# Redesigning a nanobody against Peptidase E from Portibacter

Here is our target, Peptidase E: MSHISYNEEHHRIEIQNRIFYDDLEKSLRISLDNEKFDILKPEESNLDYDSLFQDYNNRNFEIAINDSPIELSLLEYEIKDDAIVMYLFKSDVPKINTLKVFSHILFEIFDDQDNVVSVQVNKKRKSKKFSYDSKPLEIEVN

And here is the starting nanobody, numbered sequentially along the chain: QVQLVESGGGLVQAGGSLRLSCAASGSTFIIIRMGWYRQAPGKQRELVAAIGPLGFTNYADSVKGRFTLSRDNAKNTVYLQMNSLKPEDTAVYYCNVQGKAEYWGQGTQVTVSS

All the structures and binding effects we will discuss are computed, and none has been tested by experiment.

## 1. N58W and K100W

We begin with N58W and K100W. The predicted verdict against the starting design: a loss.

In the binder's CDR2, Asn58 lies against target Arg59, whereas tryptophan meets target Asp55. In CDR3, Trp100 keeps target Tyr132 but gives up Asp111, a natural partner for the old lysine. Binder Arg33 also loses its hydrogen bond to the Arg59 backbone, and new framework contacts apparently fail to compensate. The starting design remains our reference, the best so far.

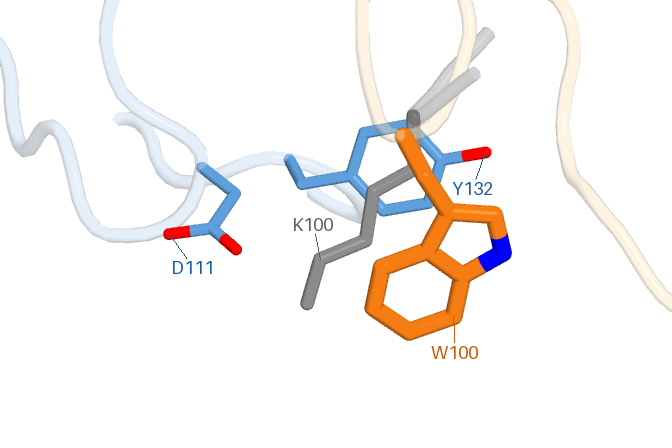
K100W beside target Asp111 and Tyr132, with the old side chain gray, the new one orange and the target's residues blue. In every panel, a dashed line is a polar contact in that particular model; a bond that most other predictions lack is treated as absent in the text.

## 2. G52R and N58R

Against the reference, the G52R and N58R variant loses heavily on predicted affinity.

No reliable binding pose emerges, so we can reason only from the old contacts. Binder Gly52 just grazes target Glu62 and may have no room for a long side chain. An arginine at binder position 58 could also be repelled by target Arg59.

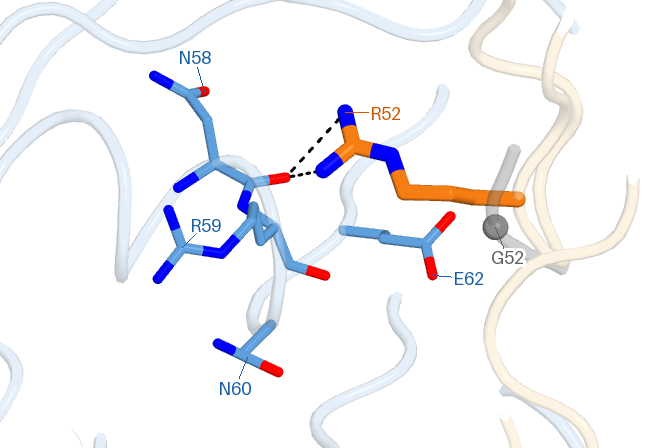
G52R with target Asn58, Arg59, Asn60 and Glu62.

## 3. L54K and F56M

Swapped into the reference, L54K and F56M severely impair predicted binding.

Again, the binder cannot be placed with confidence. Look at what these CDR2 residues do in the reference: Leu54 nestles among target Ile63, Ala64, Val101, Phe102 and Pro136, while Phe56 rests against target Asn58, Glu62 and Glu71. Putting a charge into the leucine's largely hydrophobic site is a plausible cause, though we cannot separate it from the methionine.

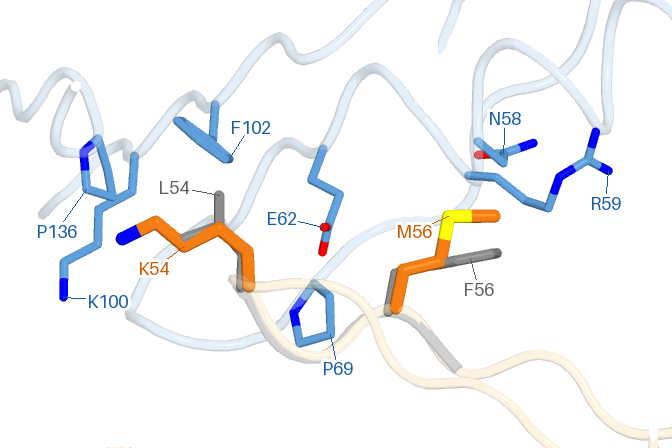
L54K and F56M laid onto the earlier design's pose, with target residues including Glu62, Phe102 and Pro136.

## 4. G52D and K100G

The G52D and K100G variant, set against the reference, is expected to be a much weaker binder.

Its pose is also unresolved. Aspartate at binder position 52 would bring bulk and a like charge toward target Glu62. Glycine at 100 removes the side chain that reaches target Asp111 and Tyr132. Either could be costly.

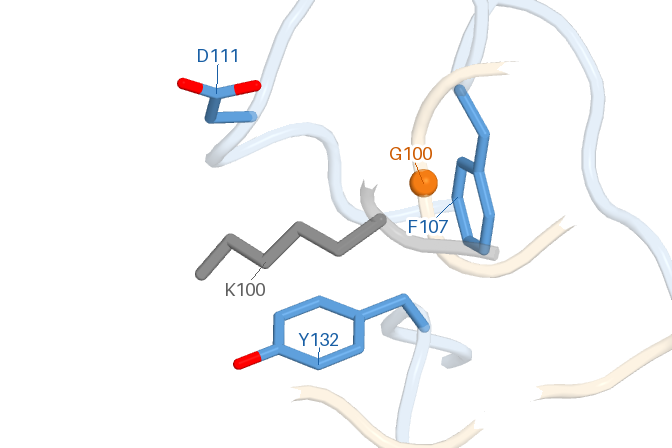
K100G with target Phe107, Asp111 and Tyr132.

## 5. I30T and F56L

Next come I30T and F56L. The predicted verdict: a gain.

In CDR1, Ile30 leans on target Tyr132 and Asp133; with threonine, we instead see a backbone hydrogen bond to Tyr132. Leu56 retains the phenylalanine's contacts and adds target Pro69 and Ile70, good company for an aliphatic side chain. Framework Tyr37 gains a hydrogen bond to target Arg59, although binder Arg33 loses its own and sits close to that like charge. Either replacement could be responsible, and both enter the new reference.

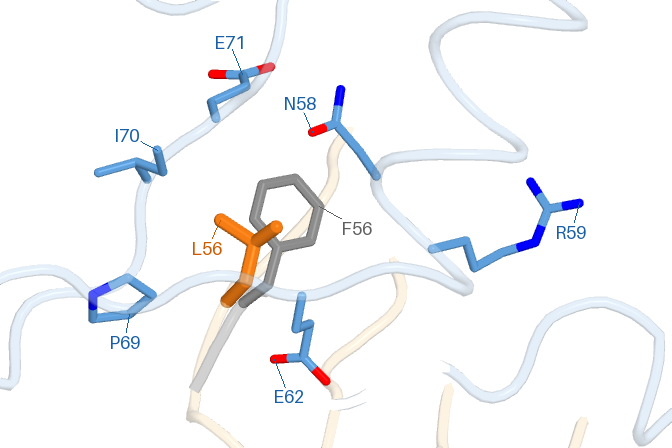
F56L with target Asn58, Arg59, Glu62, Pro69, Ile70 and Glu71.

## 6. F29Y and T30I

Against this reference, the F29Y and T30I variant loses on modeled affinity.

Binder Tyr29 settles against target Tyr132, which phenylalanine only brushes. But the restored Ile30 trades the backbone hydrogen bond to Tyr132 for contact with target Phe102, and framework hydrogen bonds to target Arg59 and Asn34 disappear. Those polar links may be worth more than the added packing.

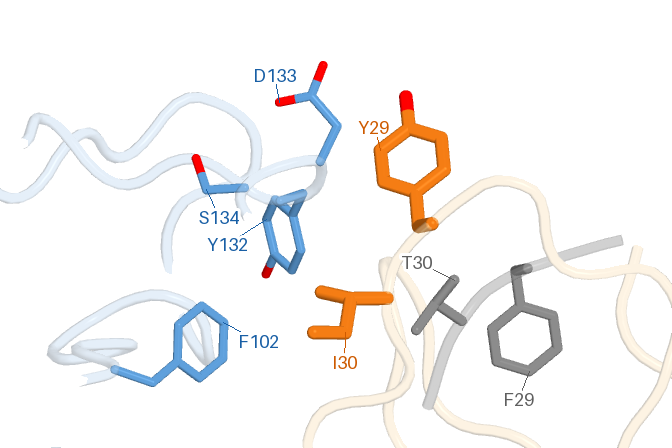
T30I and F29Y with target Phe102, Tyr132, Asp133 and Ser134.

## 7. G55N and L56Q

Introduced into the reference, G55N and L56Q weaken predicted binding.

Binder Gly55 makes a backbone hydrogen bond to target Glu62 that asparagine does not keep. Gln56 holds on to Glu62 but leaves target Pro69, Ile70 and Glu71. The pose shifts, and binder Thr30 and Tyr37 lose their hydrogen bonds. Perhaps this turn needs glycine's flexibility, a hydrophobic residue at 56, or both.

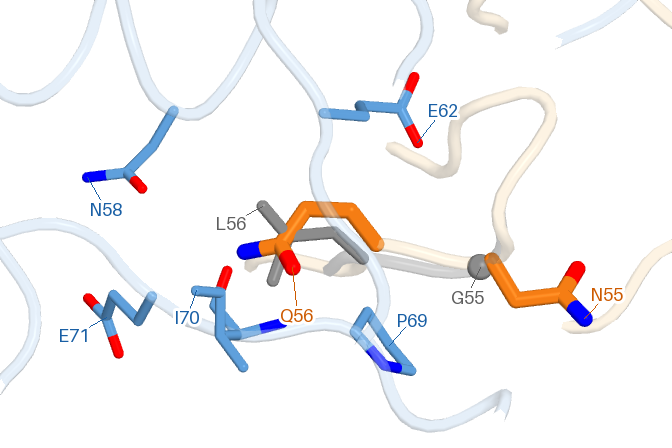
L56Q and G55N with target Asn58, Glu62, Pro69, Ile70 and Glu71.

## 8. N58D and E102S

Set against the reference, the N58D and E102S variant is predicted to bind far more weakly.

In the reference, binder Asn58 touches the target's own Asn58, and CDR3 Glu102 touches target Glu108. The variant has no trustworthy pose. Aspartate might be unwelcome near the acidic target Asp55 and Glu71, but the contacts do not really explain a drop this large.

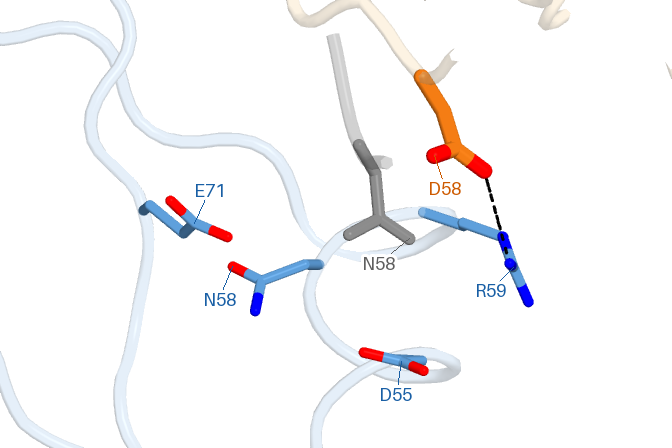
N58D with target Asp55, Asn58, Arg59 and Glu71.

## 9. F29Y and P53A

Now take F29Y with P53A. The computed verdict: a gain.

Binder Tyr29 again packs against target Tyr132, this time with Thr30 in place. In CDR2, Ala53 keeps proline's contact with target Phe102 and adds a backbone hydrogen bond to target Glu62. Remember that alanine has a backbone NH to donate, which proline lacks. Binder Ile32 also reaches Phe102, while Leu54 sheds some packing and Gly55 loses its bond to Glu62. We cannot divide the credit, and the pair becomes the reference.

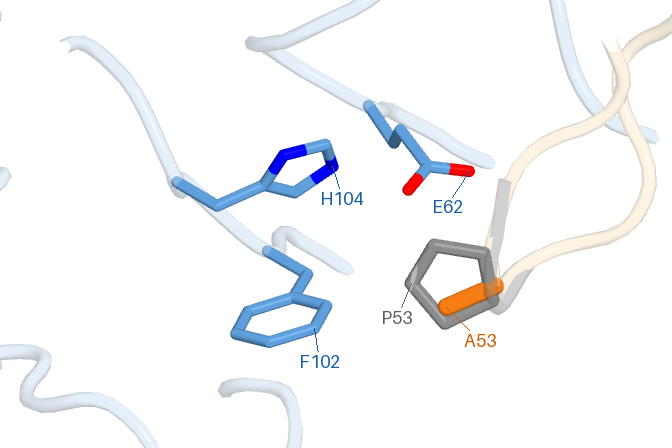
P53A with target Glu62, Phe102 and His104.

## 10. R33Y and L56F

Against the updated reference, the R33Y and L56F variant wins on predicted affinity.

Binder Arg33 holds a positive charge close to target Arg59. Tyrosine preserves the packing on Arg59 and His104 and offers a hydrogen bond in place of that repulsion. Notice how CDR3 joins in: Asn96 hydrogen-bonds to Arg59, Glu102 forms a salt bridge with it, and Gln98 bonds to the backbone of target Phe107.

Phe56, the original residue, keeps target Pro69 but not Ile70 or Glu71. Position 33 therefore looks the likelier source of the gain, though it is not tested alone. Both replacements carry forward.

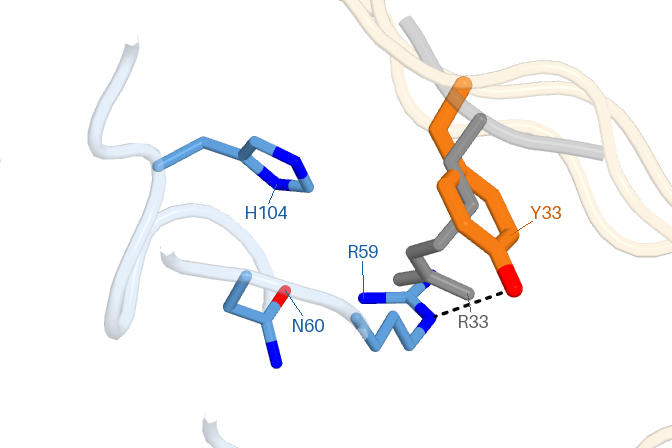
R33Y with target Arg59, Asn60 and His104.

## 11. N96H and G99S

Placed in the reference, N96H and G99S reduce modeled binding.

Binder His96 finds no stable partner where asparagine bonds to target Arg59. Ser99, like glycine, only skims target Tyr132. The pose moves, and although CDR1 gains contacts, binder Tyr33 and Tyr37 lose their hydrogen bonds to Arg59. The bulkier ring at 96 may disturb the whole arrangement around that arginine.

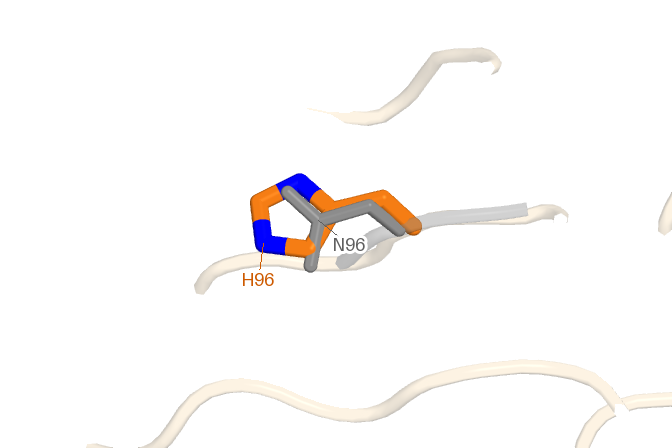
N96H with the old binder laid onto the new pose, and no target residue close enough to be drawn.

## 12. N96P and Q98D

The N96P and Q98D variant, compared with the reference, is a far weaker binder in the predictions.

Proline has no polar side chain to offer target Arg59, and the bonds to it from binder Tyr33 and Tyr37 vanish too. Gln98 reaches the backbone of target Phe107 and Glu108; the shorter aspartate, whose side chain cannot donate a hydrogen bond, engages target Tyr132 instead. Losing both polar attachments probably outweighs the packing gained elsewhere.

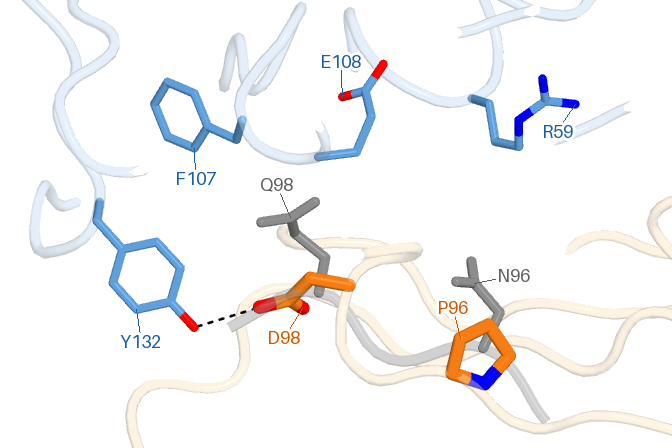
Q98D and N96P with target Arg59, Phe107, Glu108 and Tyr132.

## 13. T30D and F56W

Consider T30D with F56W. The predicted verdict: a loss.

Binder Asp30 gives up the backbone hydrogen bond to target Tyr132 and lies against Tyr132 and Asp133, a like charge. Its neighbor Tyr29 loses its packing on Tyr132 as well. Trp56 meets target Pro69 just as phenylalanine does, so the contacts point toward CDR1 as the trouble.

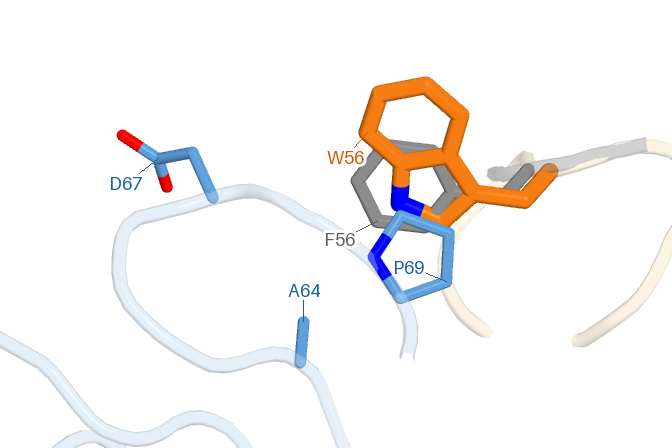
F56W with target Ala64, Asp67 and Pro69.

## 14. I32L and G52P

Against the reference, the I32L and G52P variant loses by a wide margin on computed affinity.

Binder Leu32 keeps target His104 and Tyr132 but misses Phe107, which isoleucine reaches. Pro52 presses on target Glu62, where glycine scarcely touches, and binder Tyr33 and Tyr37 lose their bonds to target Arg59. With arginine, aspartate and now proline at 52, we may suspect a need for glycine, though each comes with a second replacement.

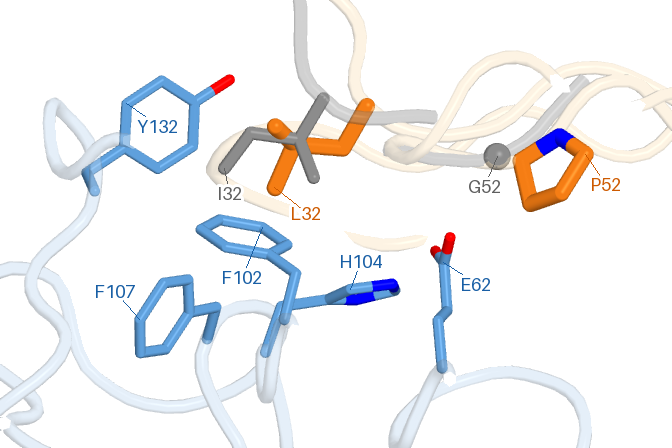
I32L and G52P with target Glu62, Phe102, His104, Phe107 and Tyr132.

## 15. Y33F and L54I

Swapped into the reference, Y33F and L54I impair predicted binding.

Binder Phe33 still packs on target Arg59 and His104, but without the hydroxyl its hydrogen bond is gone. Ile54 retains the leucine's contacts and adds target Ala64, while binder Tyr29 slips off target Tyr132. The missing hydroxyl is the simplest explanation, although isoleucine may contribute.

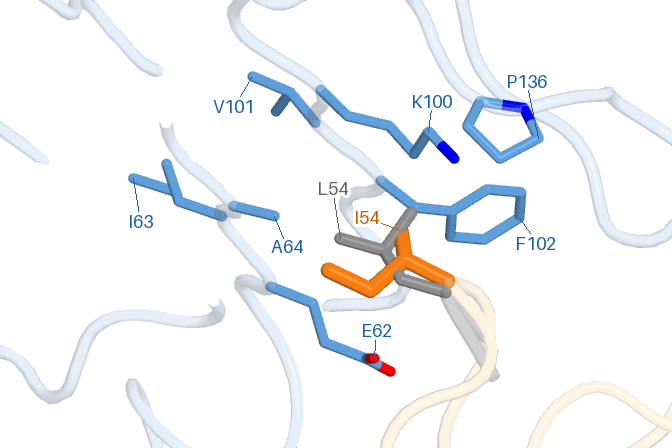
L54I with target residues including Glu62, Ile63, Ala64 and Pro136.

## 16. Y33P and F56P

The Y33P and F56P variant, set against the reference, is expected to bind much more weakly.

Binder Pro33 keeps only target His104, abandoning Arg59, and Pro56 hardly reaches target Pro69. The pose shifts, and binder Ile32 loses target His104, Phe107 and Tyr132. The prolines probably both remove useful surface and distort the loops, at a cost that new CDR2 contacts do not repay.

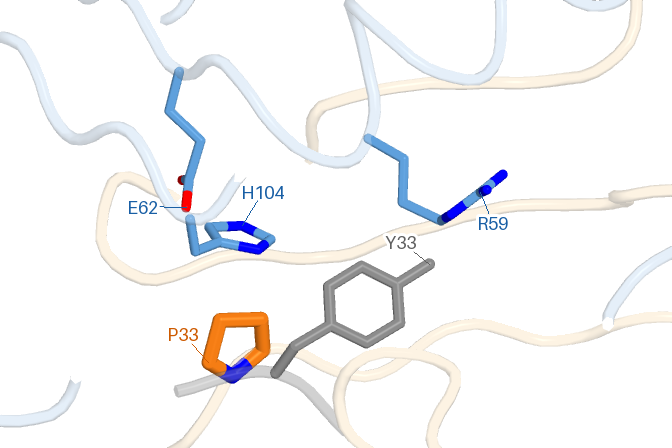
Y33P with target Arg59, Glu62 and His104.

## What this target asks of a binder

The best design is variant 10, carrying F29Y, I30T, R33Y and P53A, with position 56 back at phenylalanine. Its modeled interface is confident, and it is predicted to bind far better than the start.

Its sequence is: QVQLVESGGGLVQAGGSLRLSCAASGSTYTIIYMGWYRQAPGKQRELVAAIGALGFTNYADSVKGRFTLSRDNAKNTVYLQMNSLKPEDTAVYYCNVQGKAEYWGQGTQVTVSS

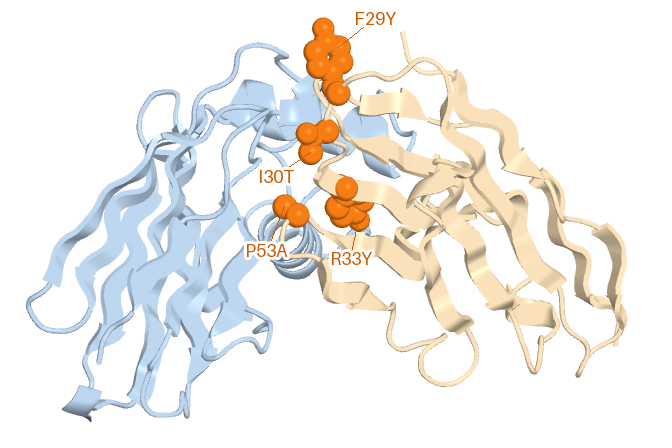
The final complex, with the target pale blue, the binder pale orange and side chains that differ from the start as orange spheres.

So what do the predictions favor? Since replacements come in pairs, each preference is an inference. Around target Arg59, they favor hydrogen-bonding and acidic partners: binder Tyr33, Tyr37, Asn96 and Glu102. Along target Tyr132, they favor an aromatic Tyr29, a small, neutral Thr30 and a hydrophobic Ile32, which also covers target His104 and Phe107. Binder Gln98 supplies a neutral amide for the backbone of target Phe107 and Glu108, and Lys100 a long side chain against Tyr132.

In CDR2, they favor backbone hydrogen bonds from Ala53 and Leu54 to target Glu62, with the leucine against target Ile63 and Pro136. Position 56 suits phenylalanine or leucine beside target Pro69, and glycines 52 and 55 and Asn58 are best retained. Framework Gln39, Gln44 and Arg45 also meet the target stretch from Ile30 to Asn34, but are never varied.

Finally, the predictions argue against like charges near target Arg59, Glu62 or Asp133, lysine at binder position 54, and proline at 33, 52, 56 or 96. Above all, they discourage extra packing bought at the expense of the hydrogen bonds around target Arg59.